# Designing a Minibinder Against a Helix-Turn-Helix Protein

The target is a helix-turn-helix protein from Oscillospiraceae.

Target sequence: MSNKISEENERYMQNLLCNIRLLRLEAGLSVKEMANIVGMEESLLLRLEAGEQADEFDSGHIFRYCHYFHVHPNELFGGWPIRRNAPPEP

Starting binder sequence: SLPHLEERAYRLAKKLIKASGREFPSEEAEEEAIRQLARIMEFIVENGLFNPTSTPPDLGEGIWKALEKLGISPSVLDGVNFREIYEAMIELVQ

Predicted structure:
Amino acid sequence: MSNKISEENERYMQNLLCNIRLLRLEAGLSVKEMANIVGMEESLLLRLEAGEQADEFDSGHIFRYCHYFHVHPNELFGGWPIRRNAPPEP
Amino acid sequence: SLPHLEERAYRLAKKLIKASGREFPSEEAEEEAIRQLARIMEFIVENGLFNPTSTPPDLGEGIWKALEKLGISPSVLDGVNFREIYEAMIELVQ
């Protein structure tokens, strides 16, 4: 019940932090620009992109990433490699 | 249908909103946020989108579908910790 489920959930949350960093970099956005788009302090985003879990990272932030990048939550949590699934945009 | 689902979802949604630390312009705005979050949680349960074996990505997809189908803004989730919603949903479906 136990350690395997907890470890898997932690992995999903860490994948989330990795993917938000990759999405920002692929789009060519600064940390300040990205923080404004999703409604967080720049200092918080710097911590998240360094891999730090933070209680201030809220669900509104998560779904704004999904809306802005047109990605499903499943993709953001690392079910699929986001870079391979990014739409080709002009 | 679950006669206790509405009451339990409301209590959990209120707990989540209170824990969020969000400031609201009025008590009415706070109550609306609570009821919108409760409706999201009810929708997820009623449509079989979450069960005790569900994962964080599964919850994410459930919330995503609920926001779309109910026409609720993602801003209802401002300040709300995702792990806390997950734990609340586990409790709700018990």
């Amino acid at each position: 019940m136990s350690n395997k489920i907890s470890e898997e959930n932690e992995r999903y949350m860490q994948n989330l932090l990795c993917n938000i960093r990759l999405l920002r970099l692929e789009a060519g956005l600064s940390v300040k620009e990205m923080a404004n788009i999703v409604g967080m302090e720049e200092s918080l985003l710097l911590r998240l992109e360094a891999g730090e879990q933070a209680d201030e990272f809220d669900s509104g932030h998560i779904f704004r990433y999904c809306h802005y990048f047109h990605v499903h939550p499943n993709e953001l949590f690392g079910g699929w490699p986001i870079r391979r699934n990014a739409p080709p945009e002009p | 249908s679950l006669p206790h689902l509405e009451e339990r979802a409301y209590r959990l949604a209120k707990k989540l909103i209170k824990a969020s630390g969000r400031e609201f312009p009025s008590e009415e705005a706070e109550e609306e946020a609570i009821r919108q979050l409760a409706r999201i949680m009810e929708f997820i349960v009623e449509n079989g989108l979450f069960n005790p074996t569900s994962t964080p990505p599964d919850l994410g997809e459930g919330i995503w579908k609920a926001l779309e189908k109910l026409g609720i803004s993602p801003s209802v989730l401002d300040g709300v910790n995702f792990r806390e919603i997950y734990e609340a949903m586990i409790e709700l479906v018990q």

All the structures and all the changes in binding described here were computed; none was measured.

## 1. Leu77Lys

The first candidate carried a single substitution, Leu77Lys, in a loop of the binder. In the starting design, the first incumbent, Leu77 packed against the target's Ser59 and Phe63, and its backbone hydrogen-bonded with the backbone of the target's Gly60.

The substitution was predicted to impair binding severely, so the incumbent stayed. The model could not settle on a placement for this variant, which leaves no new contacts to read. A likely reason is that lysine brings a charge to a spot where a nonpolar side chain had rested on an aromatic one.

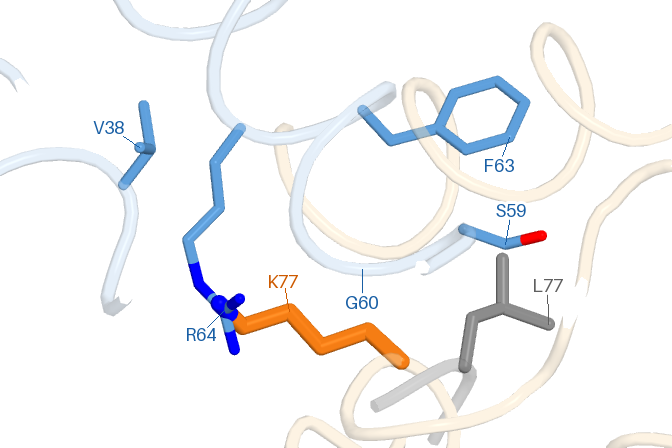
Leu77Lys laid onto the earlier design's pose, with the old side chain in gray, the new one in orange and the target's Val38, Ser59, Gly60, Phe63 and Arg64 in blue. In every panel, a dashed line is a polar contact in that particular model; the text goes by what most predictions agree on, which may be fewer bonds.

## 2. Glu61Asp

This substitution kept the negative charge but shortened the side chain. On the third helix of the binder, Glu61 hydrogen-bonded to the target's His72 and to the backbone of its Asn74, and packed against both residues.

Computed binding went down by a large margin, and the starting design remained the incumbent. Asp61 still hydrogen-bonded to Asn74, now to its side chain as well as its backbone, but contact with His72 was gone. Aspartate is probably too short to serve both target residues at once.

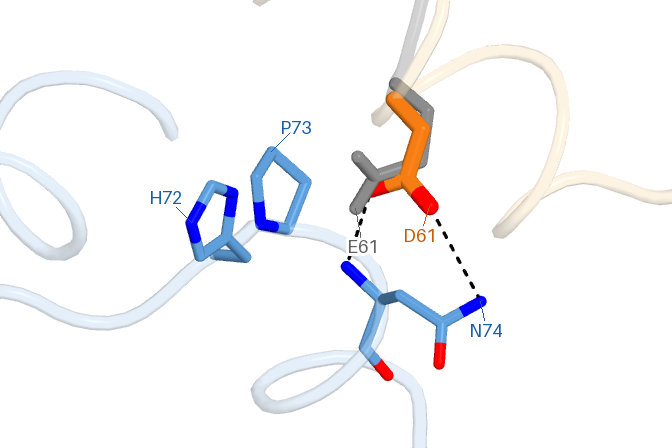
Glu61Asp, shown with the target's His72, Pro73 and Asn74.

## 3. Gly60Met

Next came Gly60Met, one position earlier on the same helix. The binder's Gly60 has no side chain, and it came only marginally near the target's Phe63 and Pro73.

By the model, this candidate was far less likely to bind, and it was set aside. Yet Met60 packed against the target's Ile62, Phe63, Pro73 and Phe77, and the binder's Arg83 gained a hydrogen bond to Gln53. Elsewhere, the binder's Phe82 lost its backbone hydrogen bond to Ser59 and its packing on Phe63. The added bulk may have crowded a close approach, at the expense of contacts nearby.

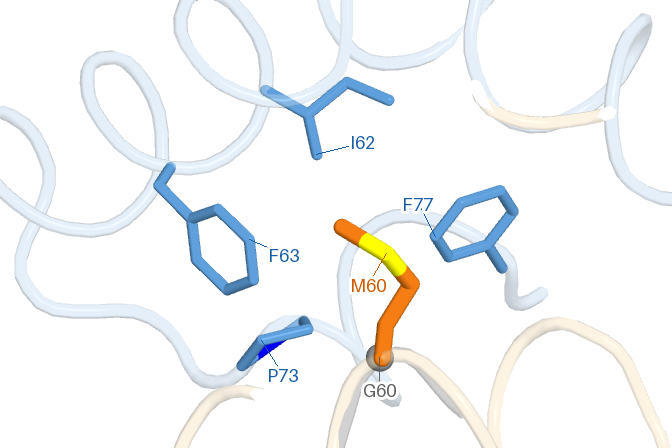
Gly60Met, shown with the target's Ile62, Phe63, Pro73 and Phe77.

## 4. Trp64Phe

Here one aromatic side chain replaced another. Trp64, on the binder's third helix, packed against the target's Phe63, Cys66, His67 and Pro73.

The substitution was predicted to improve binding, and the candidate became the new incumbent. Phe64 kept all of those neighbors and added His72. So small a change in contacts does not really explain the gain; what it does show is that the smaller ring can cover the same surface.

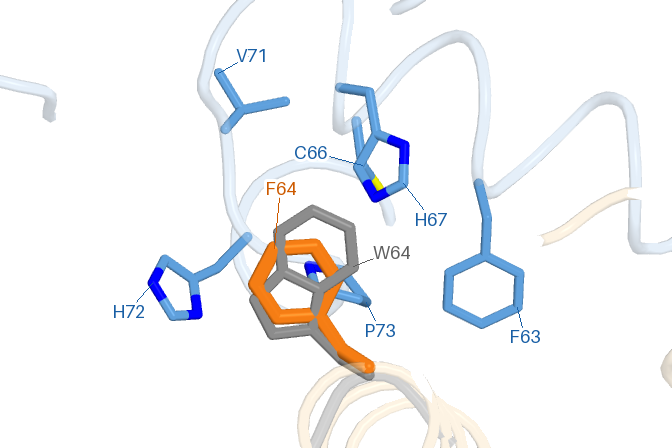
Trp64Phe, shown with the target's Phe63, Cys66, His67, Val71, His72 and Pro73.

## 5. Leu77Phe

With Phe64 in place, position 77 was changed again, this time to another nonpolar residue. Leu77 still packed on the target's Ser59 and Phe63 and still shared the backbone hydrogen bond with Gly60.

The model expected this to be very harmful, and the incumbent was kept. Phe77 held on to Ser59 and the backbone bond but lost its packing on the target's Phe63, while the binder's Ser75 gained a hydrogen bond to Arg64. The larger, rigid ring probably fits this spot poorly, even though it is nonpolar.

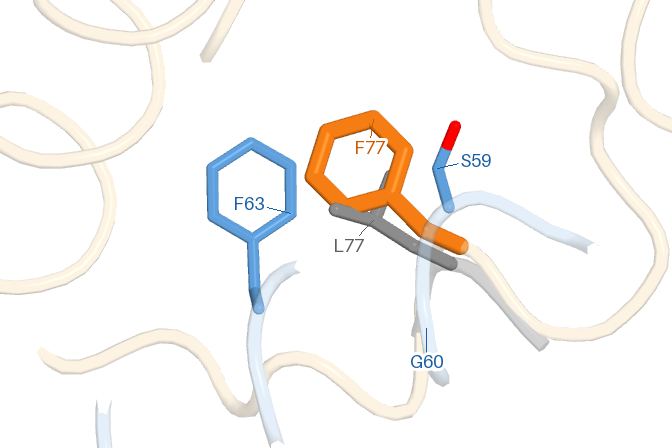
Leu77Phe, shown with the target's Ser59, Gly60 and Phe63.

## 6. Pro74Leu

Pro74 lies in the loop that leads to Leu77, and it packed only on the target's His67. The substitution put a longer, more flexible nonpolar side chain there.

Computed binding went up, and Pro74Leu was carried forward alongside Trp64Phe. Leu74 packed on Phe63 and Arg64 of the target as well as His67. In exchange, the binder's Phe64 lost touch with Cys66, and its Phe82 with Phe63. The gain plausibly comes from leucine's longer reach across a partly aromatic surface.

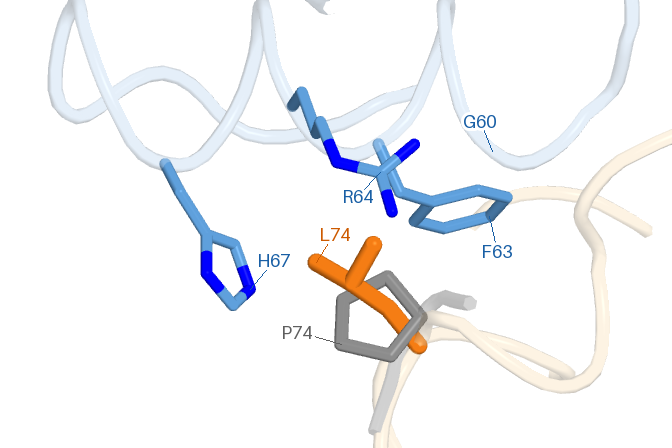
Pro74Leu, shown with the target's Gly60, Phe63, Arg64 and His67.

## 7. Thr55Glu

Thr55 sits in a loop just before the third helix, where it packed against the target's Tyr12. This candidate replaced it with a longer, negatively charged residue.

The change was predicted to diminish binding greatly, so the incumbent held. No reliable placement emerged for the variant, and its contacts cannot be described. One possible reason is that a full charge is poorly suited to resting against an aromatic ring.

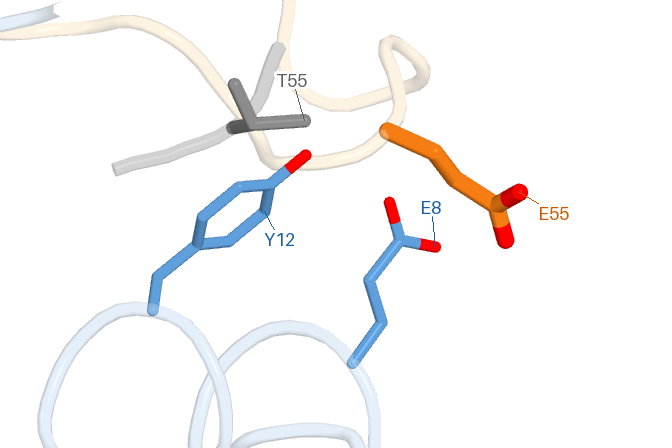
Thr55Glu laid onto the earlier design's pose, shown with the target's Glu8 and Tyr12.

## 8. Leu77Phe, with Leu74 present

The substitution from the fifth candidate was tried again, now with Leu74 beside it in the loop. Leu77 had the same partners as before: Ser59, Phe63 and the backbone of Gly60 in the target.

Again the candidate was much less likely to bind, by the model, and it was not kept. This time the model gave no dependable pose. The new neighbor did not make phenylalanine acceptable, which fits the idea that its size is the problem.

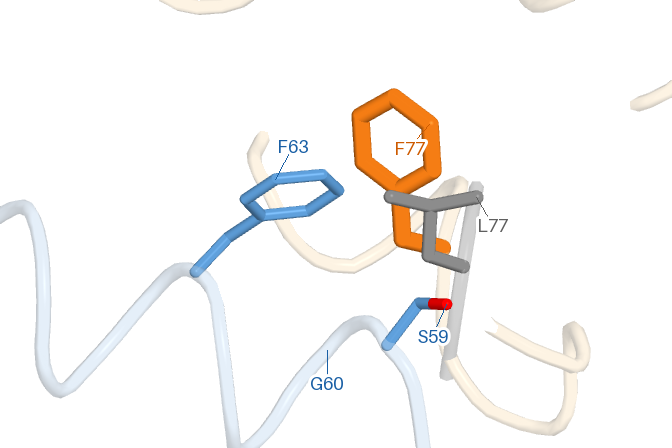
Leu77Phe in the later design, shown with the target's Ser59, Gly60 and Phe63.

## 9. Leu77Lys, with Phe64 and Leu74 present

Lysine also returned to position 77, replacing the same leucine and putting the same contacts with Ser59, Phe63 and Gly60 at stake.

The predicted loss of binding was again large, and the incumbent stood. The variant's pose was too uncertain to interpret. As before, a charged side chain is probably a poor substitute for a nonpolar one next to the target's Phe63.

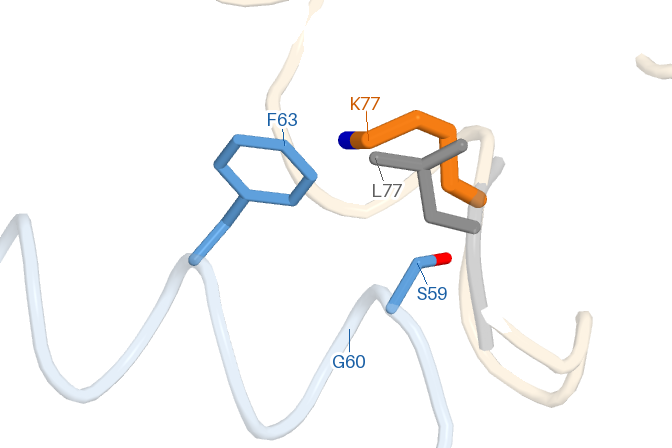
Leu77Lys in the later design, shown with the target's Ser59, Gly60 and Phe63.

## 10. Arg83Asn

Arg83, on the binder's fourth helix, formed a salt bridge with the target's Glu10 and packed on its Met13. Asparagine is shorter and uncharged.

The substitution was predicted to be harmless: binding came out about the same, and the incumbent was retained. Asn83 made only slight contact with Met13, and the salt bridge was gone, though the binder's Phe82 regained its packing on Phe63. The salt bridge perhaps contributed little, as is common for charged pairs exposed to water.

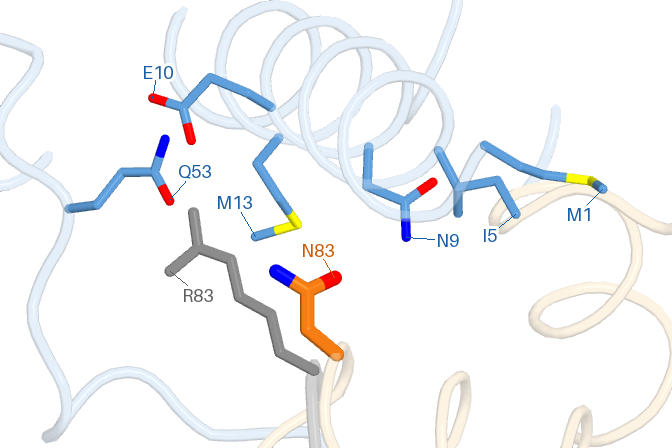
Arg83Asn, shown with the target's Met1, Ile5, Asn9, Glu10, Met13 and Gln53.

## 11. Gly60Leu

The binder's Gly60 was now replaced with leucine, a branched nonpolar residue. The glycine still lay only at the edge of contact with the target's Phe63 and Pro73.

This was predicted to impair binding badly, and the candidate was dropped. Leu60 packed on Ile62, Phe63, Pro73 and Phe77, just as Met60 had. Meanwhile, Glu61 lost its hydrogen bond to the backbone of Asn74 and its packing there, and Phe64 lost His72. Side-chain bulk at this position again seems to cost more than its own contacts return.

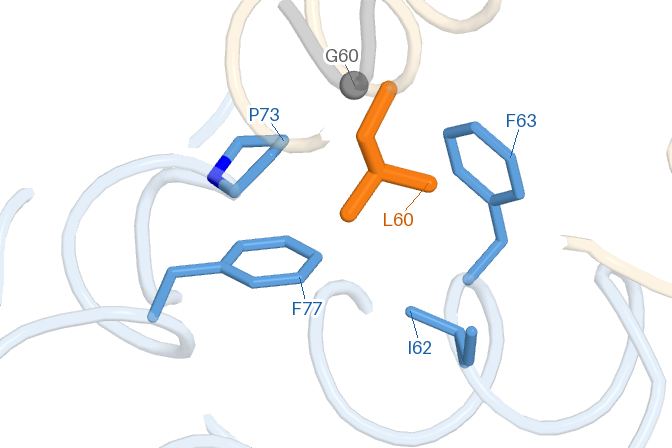
Gly60Leu, shown with the target's Ile62, Phe63, Pro73 and Phe77.

## 12. Tyr86Arg

Tyr86, further along the fourth helix, made only a marginal contact with the target's Asn9. The substitution exchanged its aromatic ring for a long, positively charged side chain.

Computed binding fell sharply, leaving the incumbent in place. Arg86 just grazed Ile5 and Asn9, while the binder's Leu67 lost Phe63 and its Arg83 lost Met13. The direct contacts are too slight to explain so large a drop; the losses elsewhere hint at a wider disturbance.

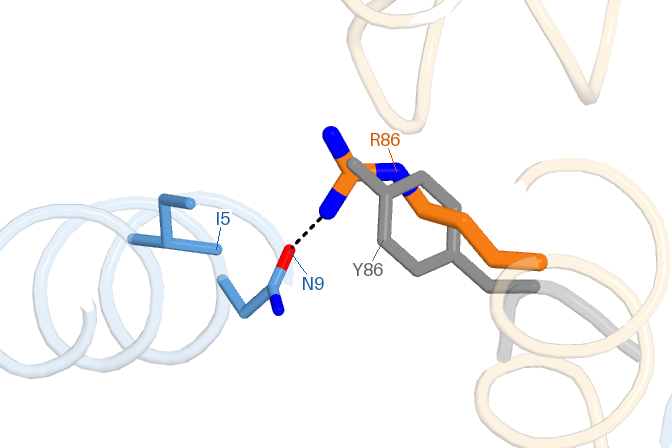
Tyr86Arg, shown with the target's Ile5 and Asn9.

## 13. Pro57Met

Pro57, near the start of the third helix, packed against the target's Tyr12, Asn74 and Phe77. Methionine is also nonpolar, but it is longer and far more flexible.

By the model, the substitution was strongly harmful, and it was not adopted. Met57 kept Asn74 and Phe77 but lost Tyr12. Glu61 also lost its packing on His72, and Arg83 its packing on Met13. Proline's compact, rigid ring may simply suit this place better than a flexible chain.

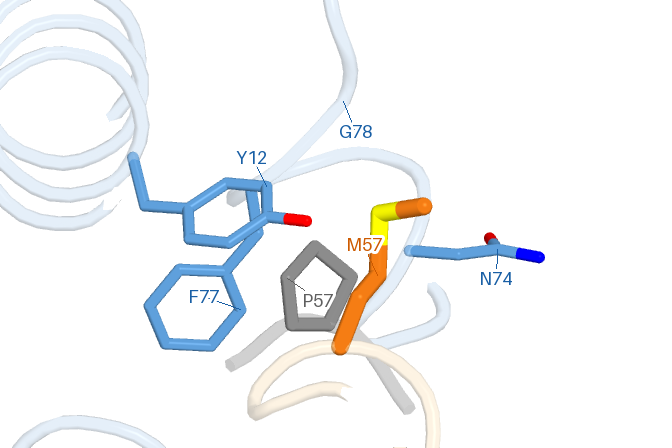
Pro57Met, shown with the target's Tyr12, Asn74, Phe77 and Gly78.

## 14. Arg83Met

Position 83 was revisited with a nonpolar side chain. In the incumbent, Arg83 still paired with the target's Glu10 and packed on Met13.

This candidate was more likely to bind, by the model, and replaced the incumbent. Met83 gave up the salt bridge but packed on both Asn9 and Met13, and Phe82 again packed on Phe63. Because asparagine also lost the salt bridge without improving the prediction, the benefit probably comes from methionine's nonpolar contact with Met13.

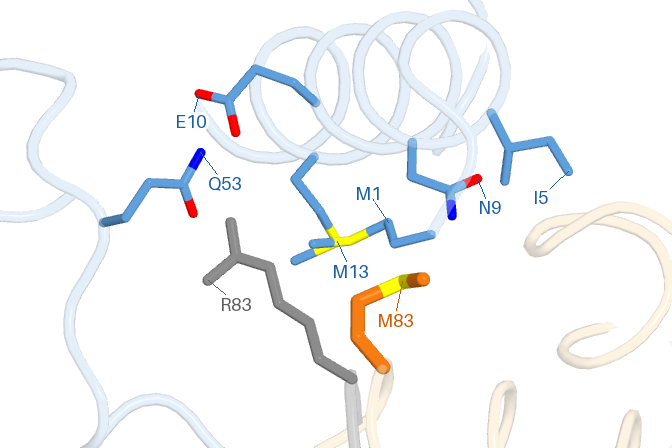
Arg83Met, shown with the target's Met1, Ile5, Asn9, Glu10, Met13 and Gln53.

## 15. Phe64Trp

This substitution restored the starting residue at position 64 in the improved design. Phe64 was now packing on the target's Phe63, His72 and Pro73.

Predicted binding was essentially unchanged, and the incumbent kept its phenylalanine. Trp64 packed on Phe63, Cys66, His67 and Pro73, while Glu61 lost its hydrogen bond to the side chain of Asn74. Either aromatic ring appears able to cover this surface.

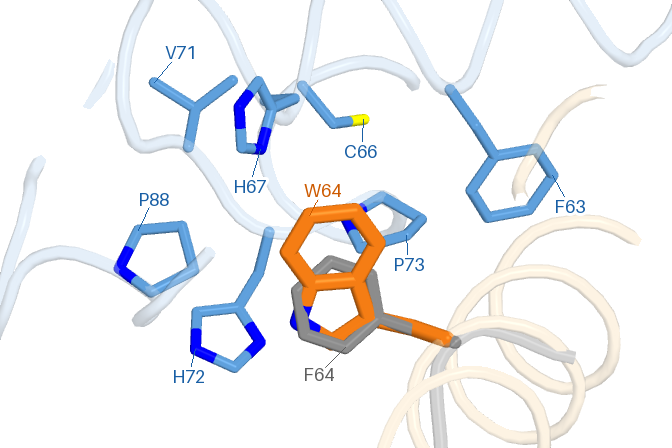
Phe64Trp, shown with the target's Phe63, Cys66, His67, Val71, His72, Pro73 and Pro88.

## 16. Ser73Asp

Ser73, in the loop just before Leu74, had no steady contact with the target. The substitution introduced a negative charge.

It was predicted to be harmful, and the incumbent was kept. Asp73 touched nothing on the target either. Glu61 lost its hydrogen bond to the side chain of Asn74, but the previous candidate lost the same bond at no predicted cost, so the contacts leave this result unexplained.

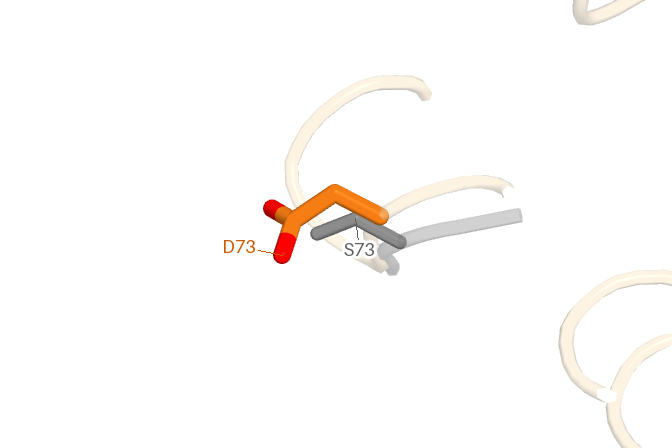
Ser73Asp, with no target residue close enough to be drawn.

## The final design

The overall best was the fourteenth candidate, which combines Trp64Phe, Pro74Leu and Arg83Met. Its computed binding was far better than that of the starting design.

Final binder sequence: SLPHLEERAYRLAKKLIKASGREFPSEEAEEEAIRQLARIMEFIVENGLFNPTSTPPDLGEGIFKALEKLGISLSVLDGVNFMEIYEAMIELVQ

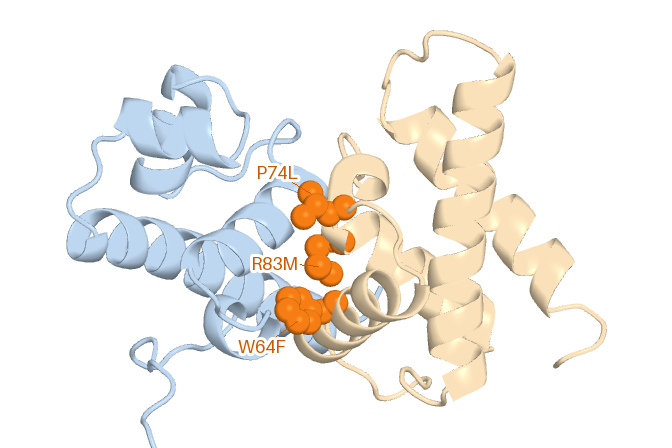
The whole final complex, with the target in pale blue, the binder in pale orange and the side chains that differ from the start as orange spheres.

## What this target wants from a binder

The predictions favor a nonpolar and aromatic surface around the target's Phe63. Position 77 wants leucine: lysine and phenylalanine each failed there in two backgrounds. Position 64 wants an aromatic ring; phenylalanine was favored over tryptophan at first, but the two were equivalent later. Leucine at 74 beat proline.

Position 60 should remain glycine, since methionine and leucine both lowered predicted binding despite adding contacts. At 61, glutamate reaches both His72 and Asn74, while aspartate does not. At 83, a nonpolar side chain beside the target's Met13 was favored over arginine or asparagine.

Other advice rests on single trials: keep threonine at 55, proline at 57 and tyrosine at 86, and avoid aspartate at 73. The binder's backbone hydrogen bonds to the target's Asp58, Ser59 and Gly60, and the salt bridge from its Asp78 to Arg64, persist in the final model, but no substitution tested them separately.